Designing a minibinder against a bacterial PIN domain-containing protein

This site on a bacterial PIN domain-containing protein mixes a tryptophan, aliphatic side chains and a proline-rich loop with several charged groups. A binder has to cover the nonpolar surface without stripping water from polar atoms and leaving them unpaired.

Target sequence: MKILLDTHIFLWFISGDNRLSIDICNCIRDSGNEVYLSVVSIWECIVKYQLGKLPLPEPPEIYLPRQRNLHEIINLNVDEKSVTQLAKSPPLHRDPFDRMIICQALQHNLIIATVDKAIRNYQVRIL

Starting binder, 65 residues: MTAREILQIYLDKAQNGKLTPKEFDELSDLYYEMAEEDPGADEEINRIYVTIMLIFMKRTLQFLQ

Structure prediction before any mutation:
């Protein structure tokens, strides 16, 4: 499977948080799967950390890429097609970071790992 | 002020490297509220907001090497 992690799923995975279901955790660890983290998730964490809304053990610009690489999670950059699609779409979801992540999943045909029920309003595959 | 005038102020800040994370958070909430009240929001308004997002994201991420 080709899996795109949302930001919360990634943070729970790297911290060993019990809120991450064992099934999702096993999918992330399965070497037969391609697991991606969007650069948008790193951007979101930087913004929230600077606002004092996200406690992390180190600055996110150092910590998150290192943790992504340690777990062999693939970086997904933002391409022009995803940006153009977002600009043409009304905001169906409150969180602007999640809107971009959903657009990337659609554009790259990825399955989203998430617990957010609002994503069901999109024609996107959910793990 | 109109939605366009508000967004233009934030766009000018973003283009000059003066948009803070707090201001971006405030803008994002404001934009969502405007779109919720008028789901048929003007395509131009959506484009301006996404432009601000991209400028701010690019500036935030330029430190990742």
């Amino acid at each position: 499977m080709k899996i795109l992690l949302d930001t919360h799923i990634f943070l729970w995975f790297i911290s060993g948080d019990n809120r991450l279901s064992i099934d999702i955790c096993n999918c992330i660890r399965d070497s037969g799967n391609e697991v991606y983290l969007s650069v948008v998730s790193i951007w979101e964490c930087i913004v929230k950390y600077q606002l004092g809304k996200l406690p992390l053990p180190e600055p996110p610009e150092i910590y998150l890429p290192r943790q992504r690489n340690l777990h062999e999670i693939i970086n997904l950059n933002v391409d022009e097609k995803s940006v153009t699609q977002l600009a043409k779409s009304p905001p169906l979801h409150r969180d602007p970071f999640d809107r971009m992540i959903i657009c990337q999943a659609l554009q790259h045909n990825l399955i989203i790992a998430t617990v957010d029920k609002a994503i069901r309003n999109y024609q996107v595959r959910i793990l | 002020m109109t939605a366009r005038e508000i967004l233009q102020i934030y766009l000018d800040k973003a283009q000059n490297g003066k948009l803070t994370p707090k201001e971006f958070d405030e803008l994002s909430d404001l934009y969502y509220e405007m779109a919720e009240e008028d789901p048929g929001a003007d395509e131009e308004i959506n484009r301006i907001y996404v432009t601000i997002m991209l400028i701010f994201m690019k500036r935030t991420l330029q430190f990742l090497q």

Structures and outcomes here are computed, not measured, with each mutation's effect inferred from how a predicted interface scores. The binder meets the target through its second and third helices. Every mutation is in the binder, and each variant is built on and compared with the running best, initially the starting design.

1. The first variant combines P21Y, Y32D and R59Q. In helix 2, P21 touches target Q50 and L51, and Y32 touches target H93 and R94; R59, in helix 3, has no consistent partner. It scores below the starting design. Y21 adds target I46 and V47, but binder F56 loses V47, and D32 only grazes target R94. Either loss may outweigh the gain.

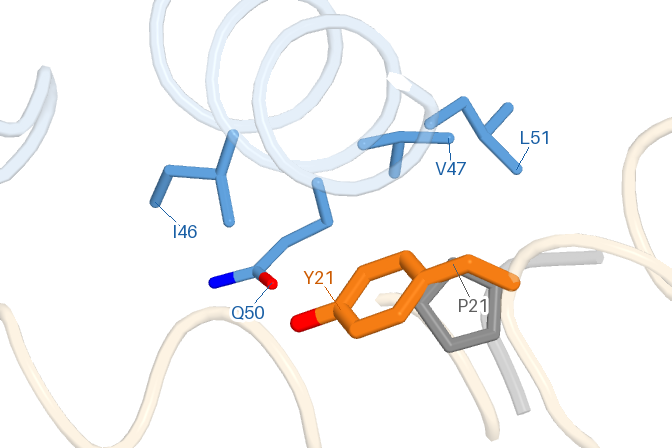
P21Y with target I46, V47, Q50 and L51, showing the old side chain in gray, the new in orange and target residues in blue. The close-ups each come from a single predicted structure, whose polar contacts are dashed; only those that persist from model to model count as bonds in the text.

2. Y31W changes a helix 2 contact with target P91. In helix 3, Y49E replaces a ring that brushes target P96 and R99, and L61I reshapes a contact with target V39 and W43. The combination is far inferior by the score. Its placement on the target is uncertain, and no single mutation can be blamed.

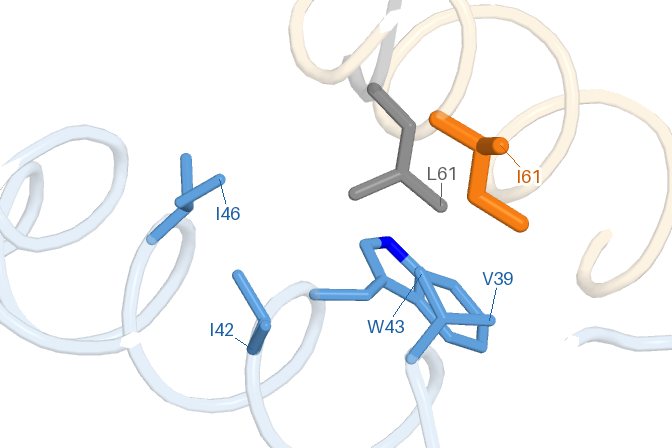
L61I with target V39, I42, W43 and I46.

3. M53S shortens a helix 3 side chain lying against target W43, L86 and P96. This variant scores below the running best and cannot be positioned reliably. Serine is probably too small and polar to span three nonpolar neighbours.

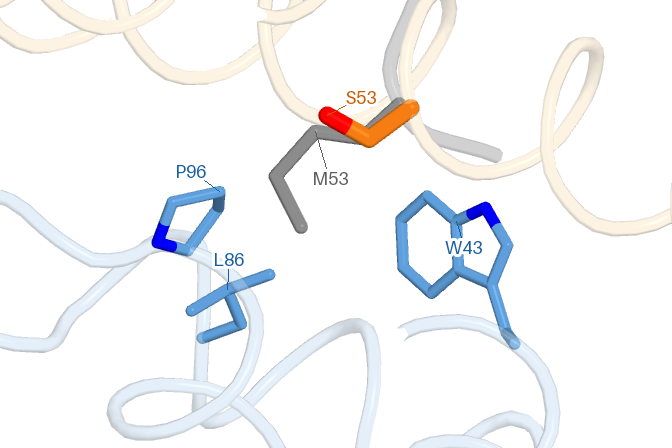
M53S with target W43, L86 and P96.

4. F24M replaces the helix 2 ring resting on target W43. The result falls far below the running best, with no dependable binding geometry. Methionine is also hydrophobic, which suggests that the ring's size and rigid, flat shape matter.

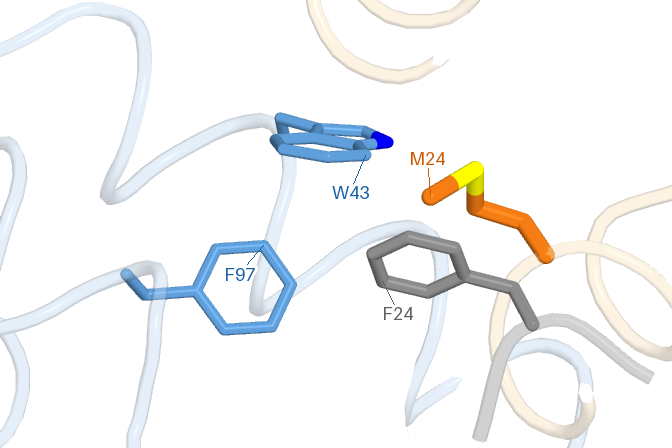
F24M with target W43 and F97.

5. K22M removes a charge from a helix 2 residue that skims target L51. The variant is level with the running best and is not kept. M22 makes the same marginal contact, apparently too slight for added hydrophobicity to help.

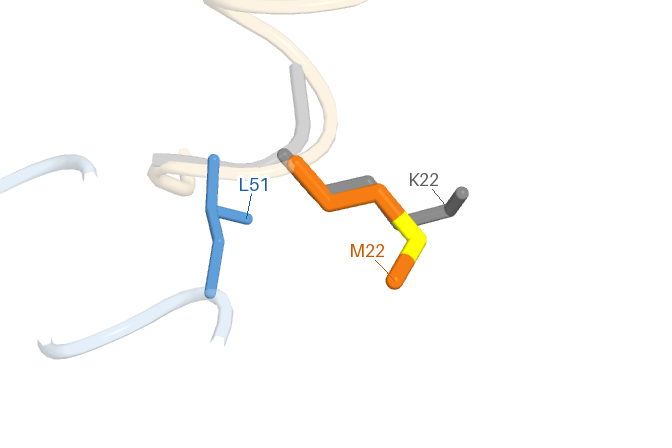
K22M with target L51.

6. F24L and S28A alter helix 2 contacts with target W43 and P96, respectively, while R47A trims a helix 3 residue that just reaches target A87. Together they are inferior by the score, and the complex is uncertain. Losing the F24 ring is a plausible cause, though not isolated here.

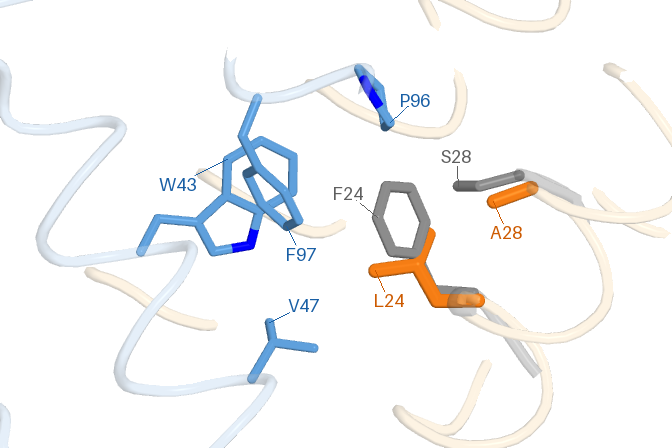
F24L and S28A with target W43, V47, P96 and F97.

7. K18D, in a loop, and R59Y change residues without stable target partners; Y32E replaces the ring against target H93 and R94. This variant scores below the running best. No trustworthy arrangement emerges, so nothing shows whether E32 pairs with the target's arginine.

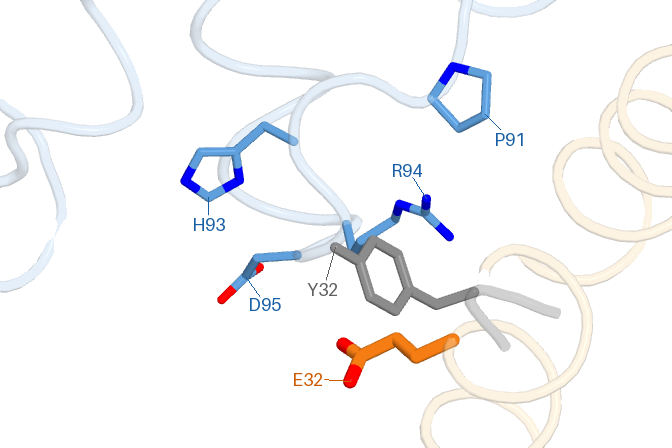
Y32E with target P91, H93, R94 and D95.

8. Y32F removes the hydroxyl from that same ring, while L54E and L64S replace helix 3 leucines touching target V83 and E61, respectively. The score is about unchanged, and the starting design stays. All three new residues retain those partners, suggesting that the hydroxyl is dispensable and that positions 54 and 64 tolerate polarity.

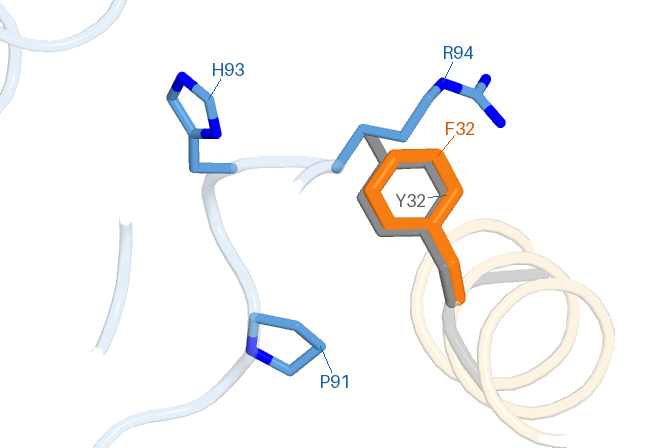
Y32F with target P91, H93 and R94.

9. F24I alters the contact with target W43, and L64K the one with target E61. Alongside them, D25H replaces a helix 2 acid that touches target L51 and forms a salt bridge with target K53. The variant is inferior by the score, with an unresolved binding mode. Loss of either the ring or the charge pair could contribute.

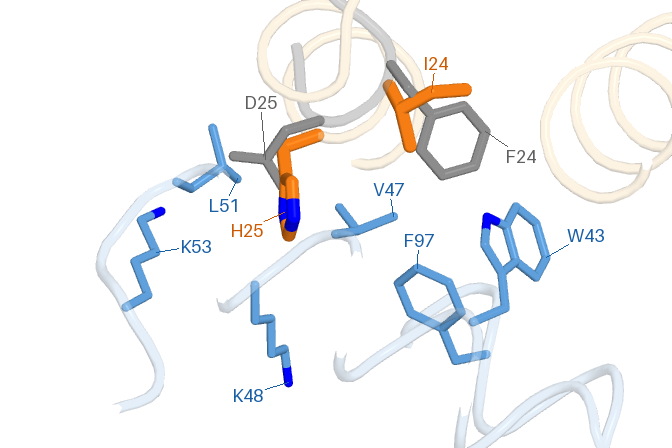
D25H and F24I with target W43, L51, K53 and F97.

10. Y32W enlarges the ring beside target H93 and R94. In helix 3, V50S changes a contact with target L86 and A87, and M57Y one with target W43 and V78. The trio scores below the running best. The modelled complex is too uncertain to distinguish crowding from lost nonpolar contact.

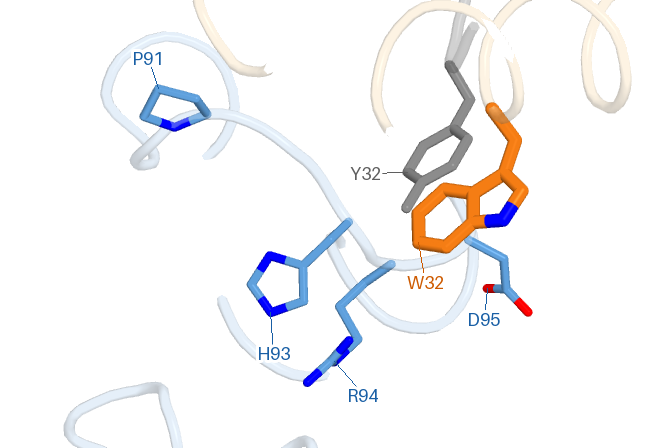
Y32W with target P91, H93, R94 and D95.

11. M57E puts an acid where methionine meets target W43 and V78. By the score it is inferior. E57 keeps W43 but loses V78, and a carboxylate probably pays a price for shedding water in these nonpolar surroundings.

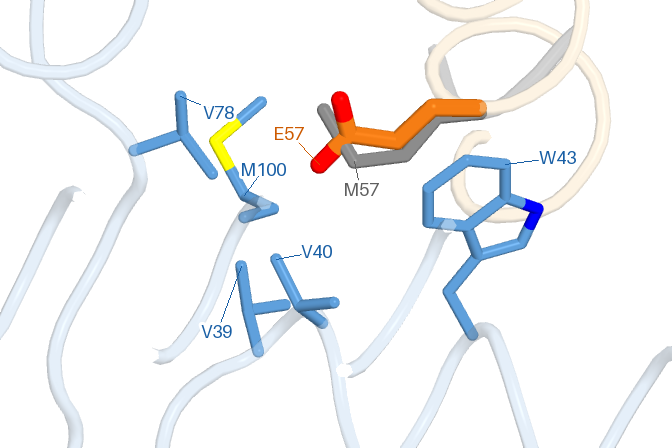
M57E with target V39, V40, W43, V78 and M100.

12. Y32I exchanges the ring against target H93 and R94 for a branched aliphatic group. It scores below the running best. I32 keeps only R94, although binder T60 gains a hydrogen bond to target W43 and binder L64 reaches target I46. Given the tolerance for phenylalanine, a flat ring against the histidine seems useful.

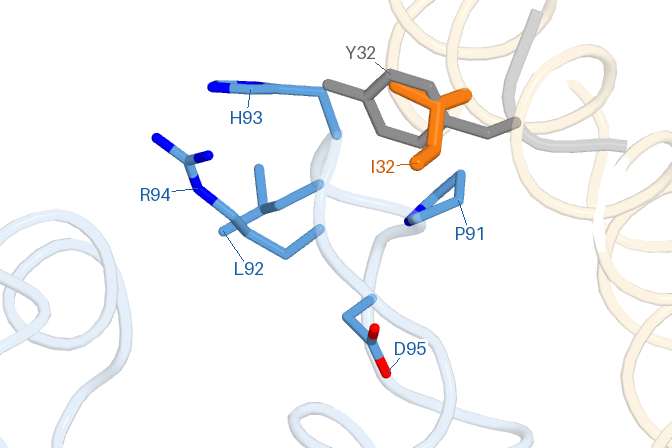
Y32I with target P91, H93 and R94.

13. D25E adds one methylene to the acid that touches target L51 and pairs with target K53. The variant scores far above the starting design and becomes the running best. E25 keeps the salt bridge but gives up L51. Binder F24 gains target F97, and binder F63 gains target I46 and E61, while binder L64 leaves E61. The longer side chain may preserve the charge pair while letting both helices settle more favorably.

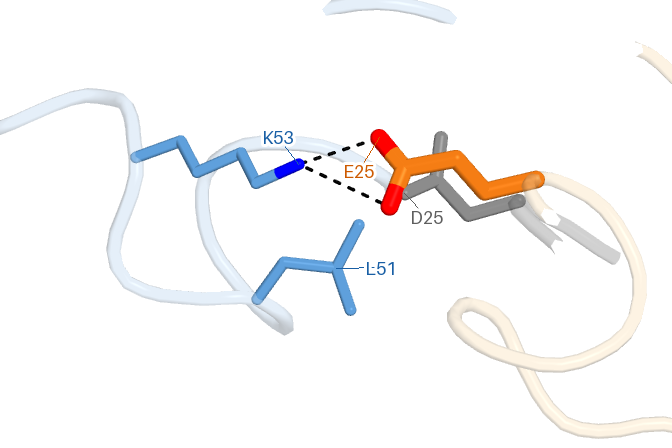
D25E with target L51 and K53.

14. With E25 in place, L54I moves the branch point of the side chain touching target V83. The variant roughly ties the running best and is set aside. I54 still meets V83, so this contact seems insensitive to exact shape.

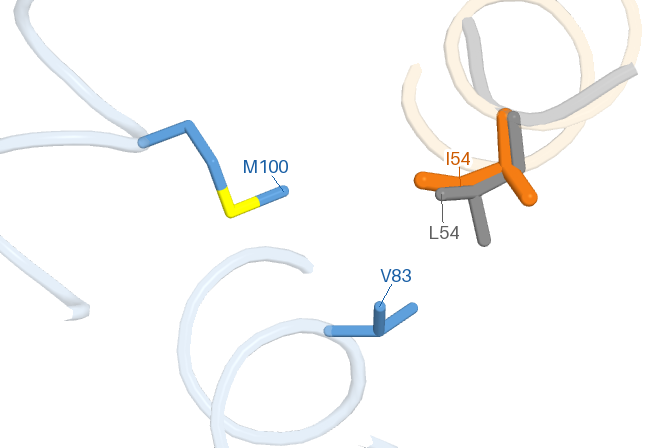
L54I with target V83 and M100.

15. F24V, Y32T and A35S all lie in helix 2. In the running best, F24 touches target W43, P96 and F97; Y32 touches target P91, H93 and R94; and A35 also meets P91. This variant is far inferior by the score and has no reliable placement. Removing two rings is a likely cause, though A35S may contribute.

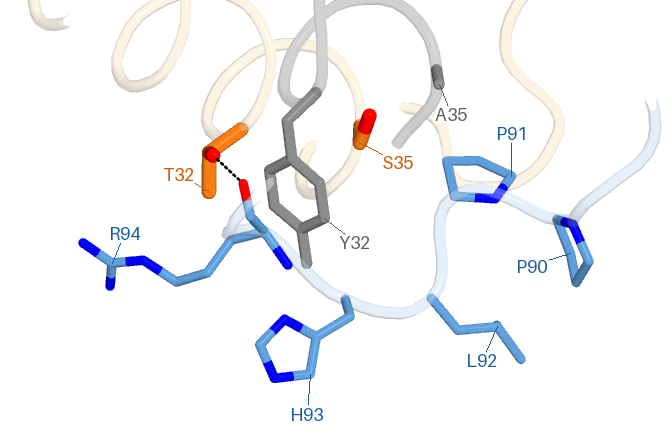
Y32T and A35S with the target loop from P90 to R94.

16. F56H substitutes a smaller, polar ring for a helix 3 phenylalanine touching target W43 and V47. It is superior by the score and is carried forward. H56 stays against W43 and now hydrogen bonds to it, while the V47 contact disappears and binder M53 loses target M100. Histidine can accept a hydrogen bond from the indole NH, which may more than repay the lost packing.

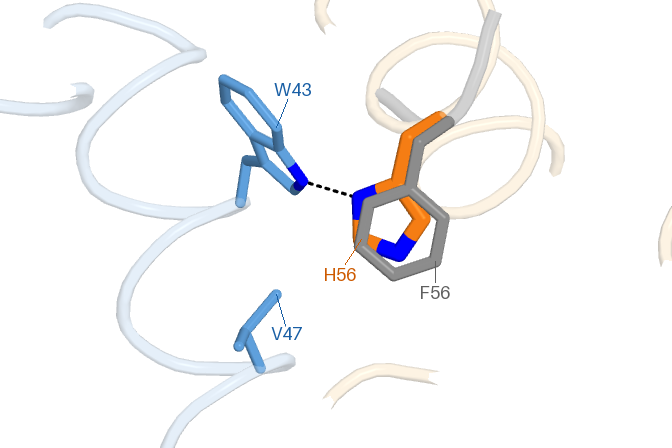
F56H with target W43 and V47.

17. L61Q introduces an amide where leucine sits against target V39, I42 and W43. The variant scores far below the running best. Q61 touches target V39 and N77 and hydrogen bonds to the backbone of target V78; binder V50, M57 and L64 gain target V83, V40 and I42, respectively. However, binder H56 loses its hydrogen bond, Y31 leaves target P91, and T60 leaves target I46. Satisfying the amide appears to shift the binder away from more valuable contacts.

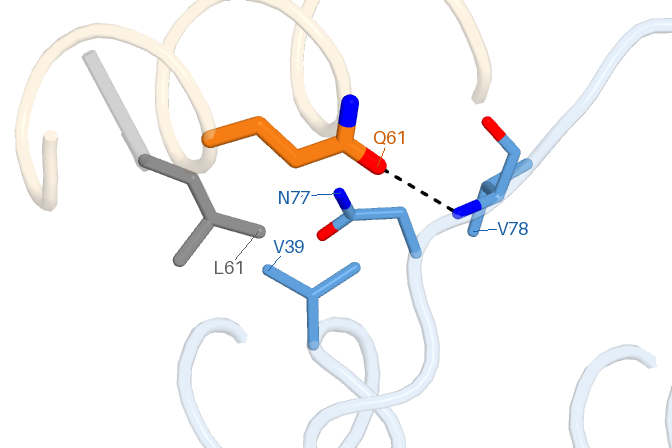
L61Q with target V39, N77 and V78, the old binder overlaid on the new pose.

18. E23D shortens a helix 2 acid with no regular target partner, R47K changes the residue grazing target A87, and L54V shrinks the one against target V83. The combination scores above the running best and replaces it. Each position keeps its previous relationship to the target, so the contacts neither explain the gain nor single out a mutation.

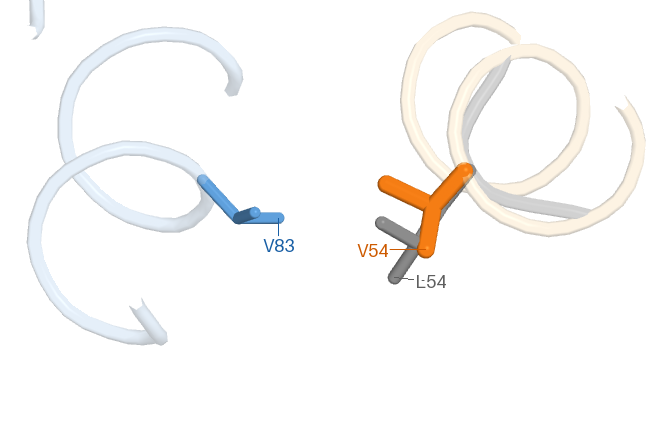
L54V with target V83.

19. Y31F removes the hydroxyl from the ring resting on target P91. The score is comparable, and the running best stands. F31 retains P91, binder E25 gains target L51, and binder N46 hydrogen bonds to the backbone of target L86 and A87, while binder Y32 loses P91. The ring alone seems sufficient here.

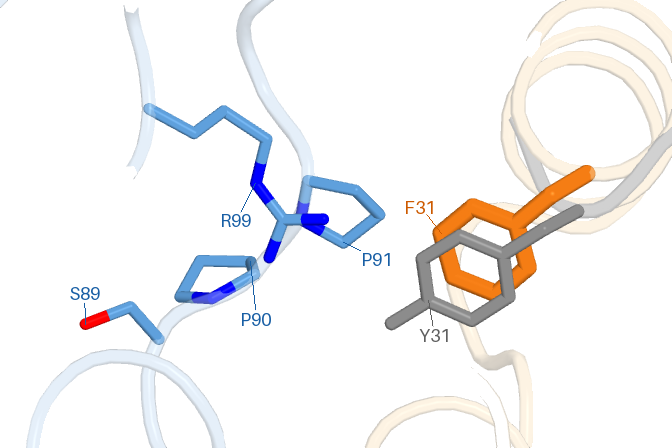
Y31F with target S89, P90, P91 and R99.

The overall best is variant 18, carrying E23D, D25E, R47K, L54V and F56H. It scores far above the starting design, and its interface is predicted with confidence.

Final sequence: MTAREILQIYLDKAQNGKLTPKDFEELSDLYYEMAEEDPGADEEINKIYVTIMVIHMKRTLQFLQ

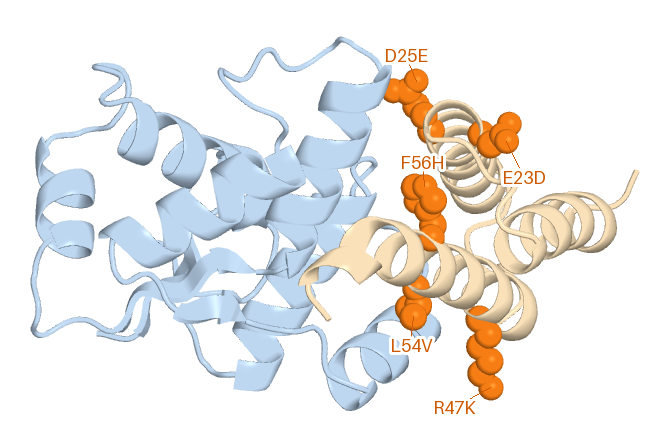
The final complex, with the target pale blue, the binder pale orange and side chains that differ from the start as orange spheres.

The predictions favor a binder that surrounds target W43. Binder F24, M53, M57, T60 and L61 supply the packing, and H56 adds a ring that also hydrogen bonds. Single mutations support phenylalanine at 24, histidine at 56 and sizeable nonpolar side chains at 53, 57 and 61.

Around this centre, they favor glutamate over aspartate at binder position 25, paired with target K53, and tyrosine or phenylalanine at 31 and 32, against the target loop from P91 to R94. The final model also pairs binder D29 with target R94 and sets binder F63 against target I46 and E61, although neither position is tested by mutation. Binder position 54 is permissive, with valine in the best design.

The changes to avoid, by these predictions, are removing the ring at binder position 24 or 32 and putting polar or charged side chains at 53, 57 or 61. A new hydrogen bond is expected to help most when it fits the existing packing around the target's tryptophan.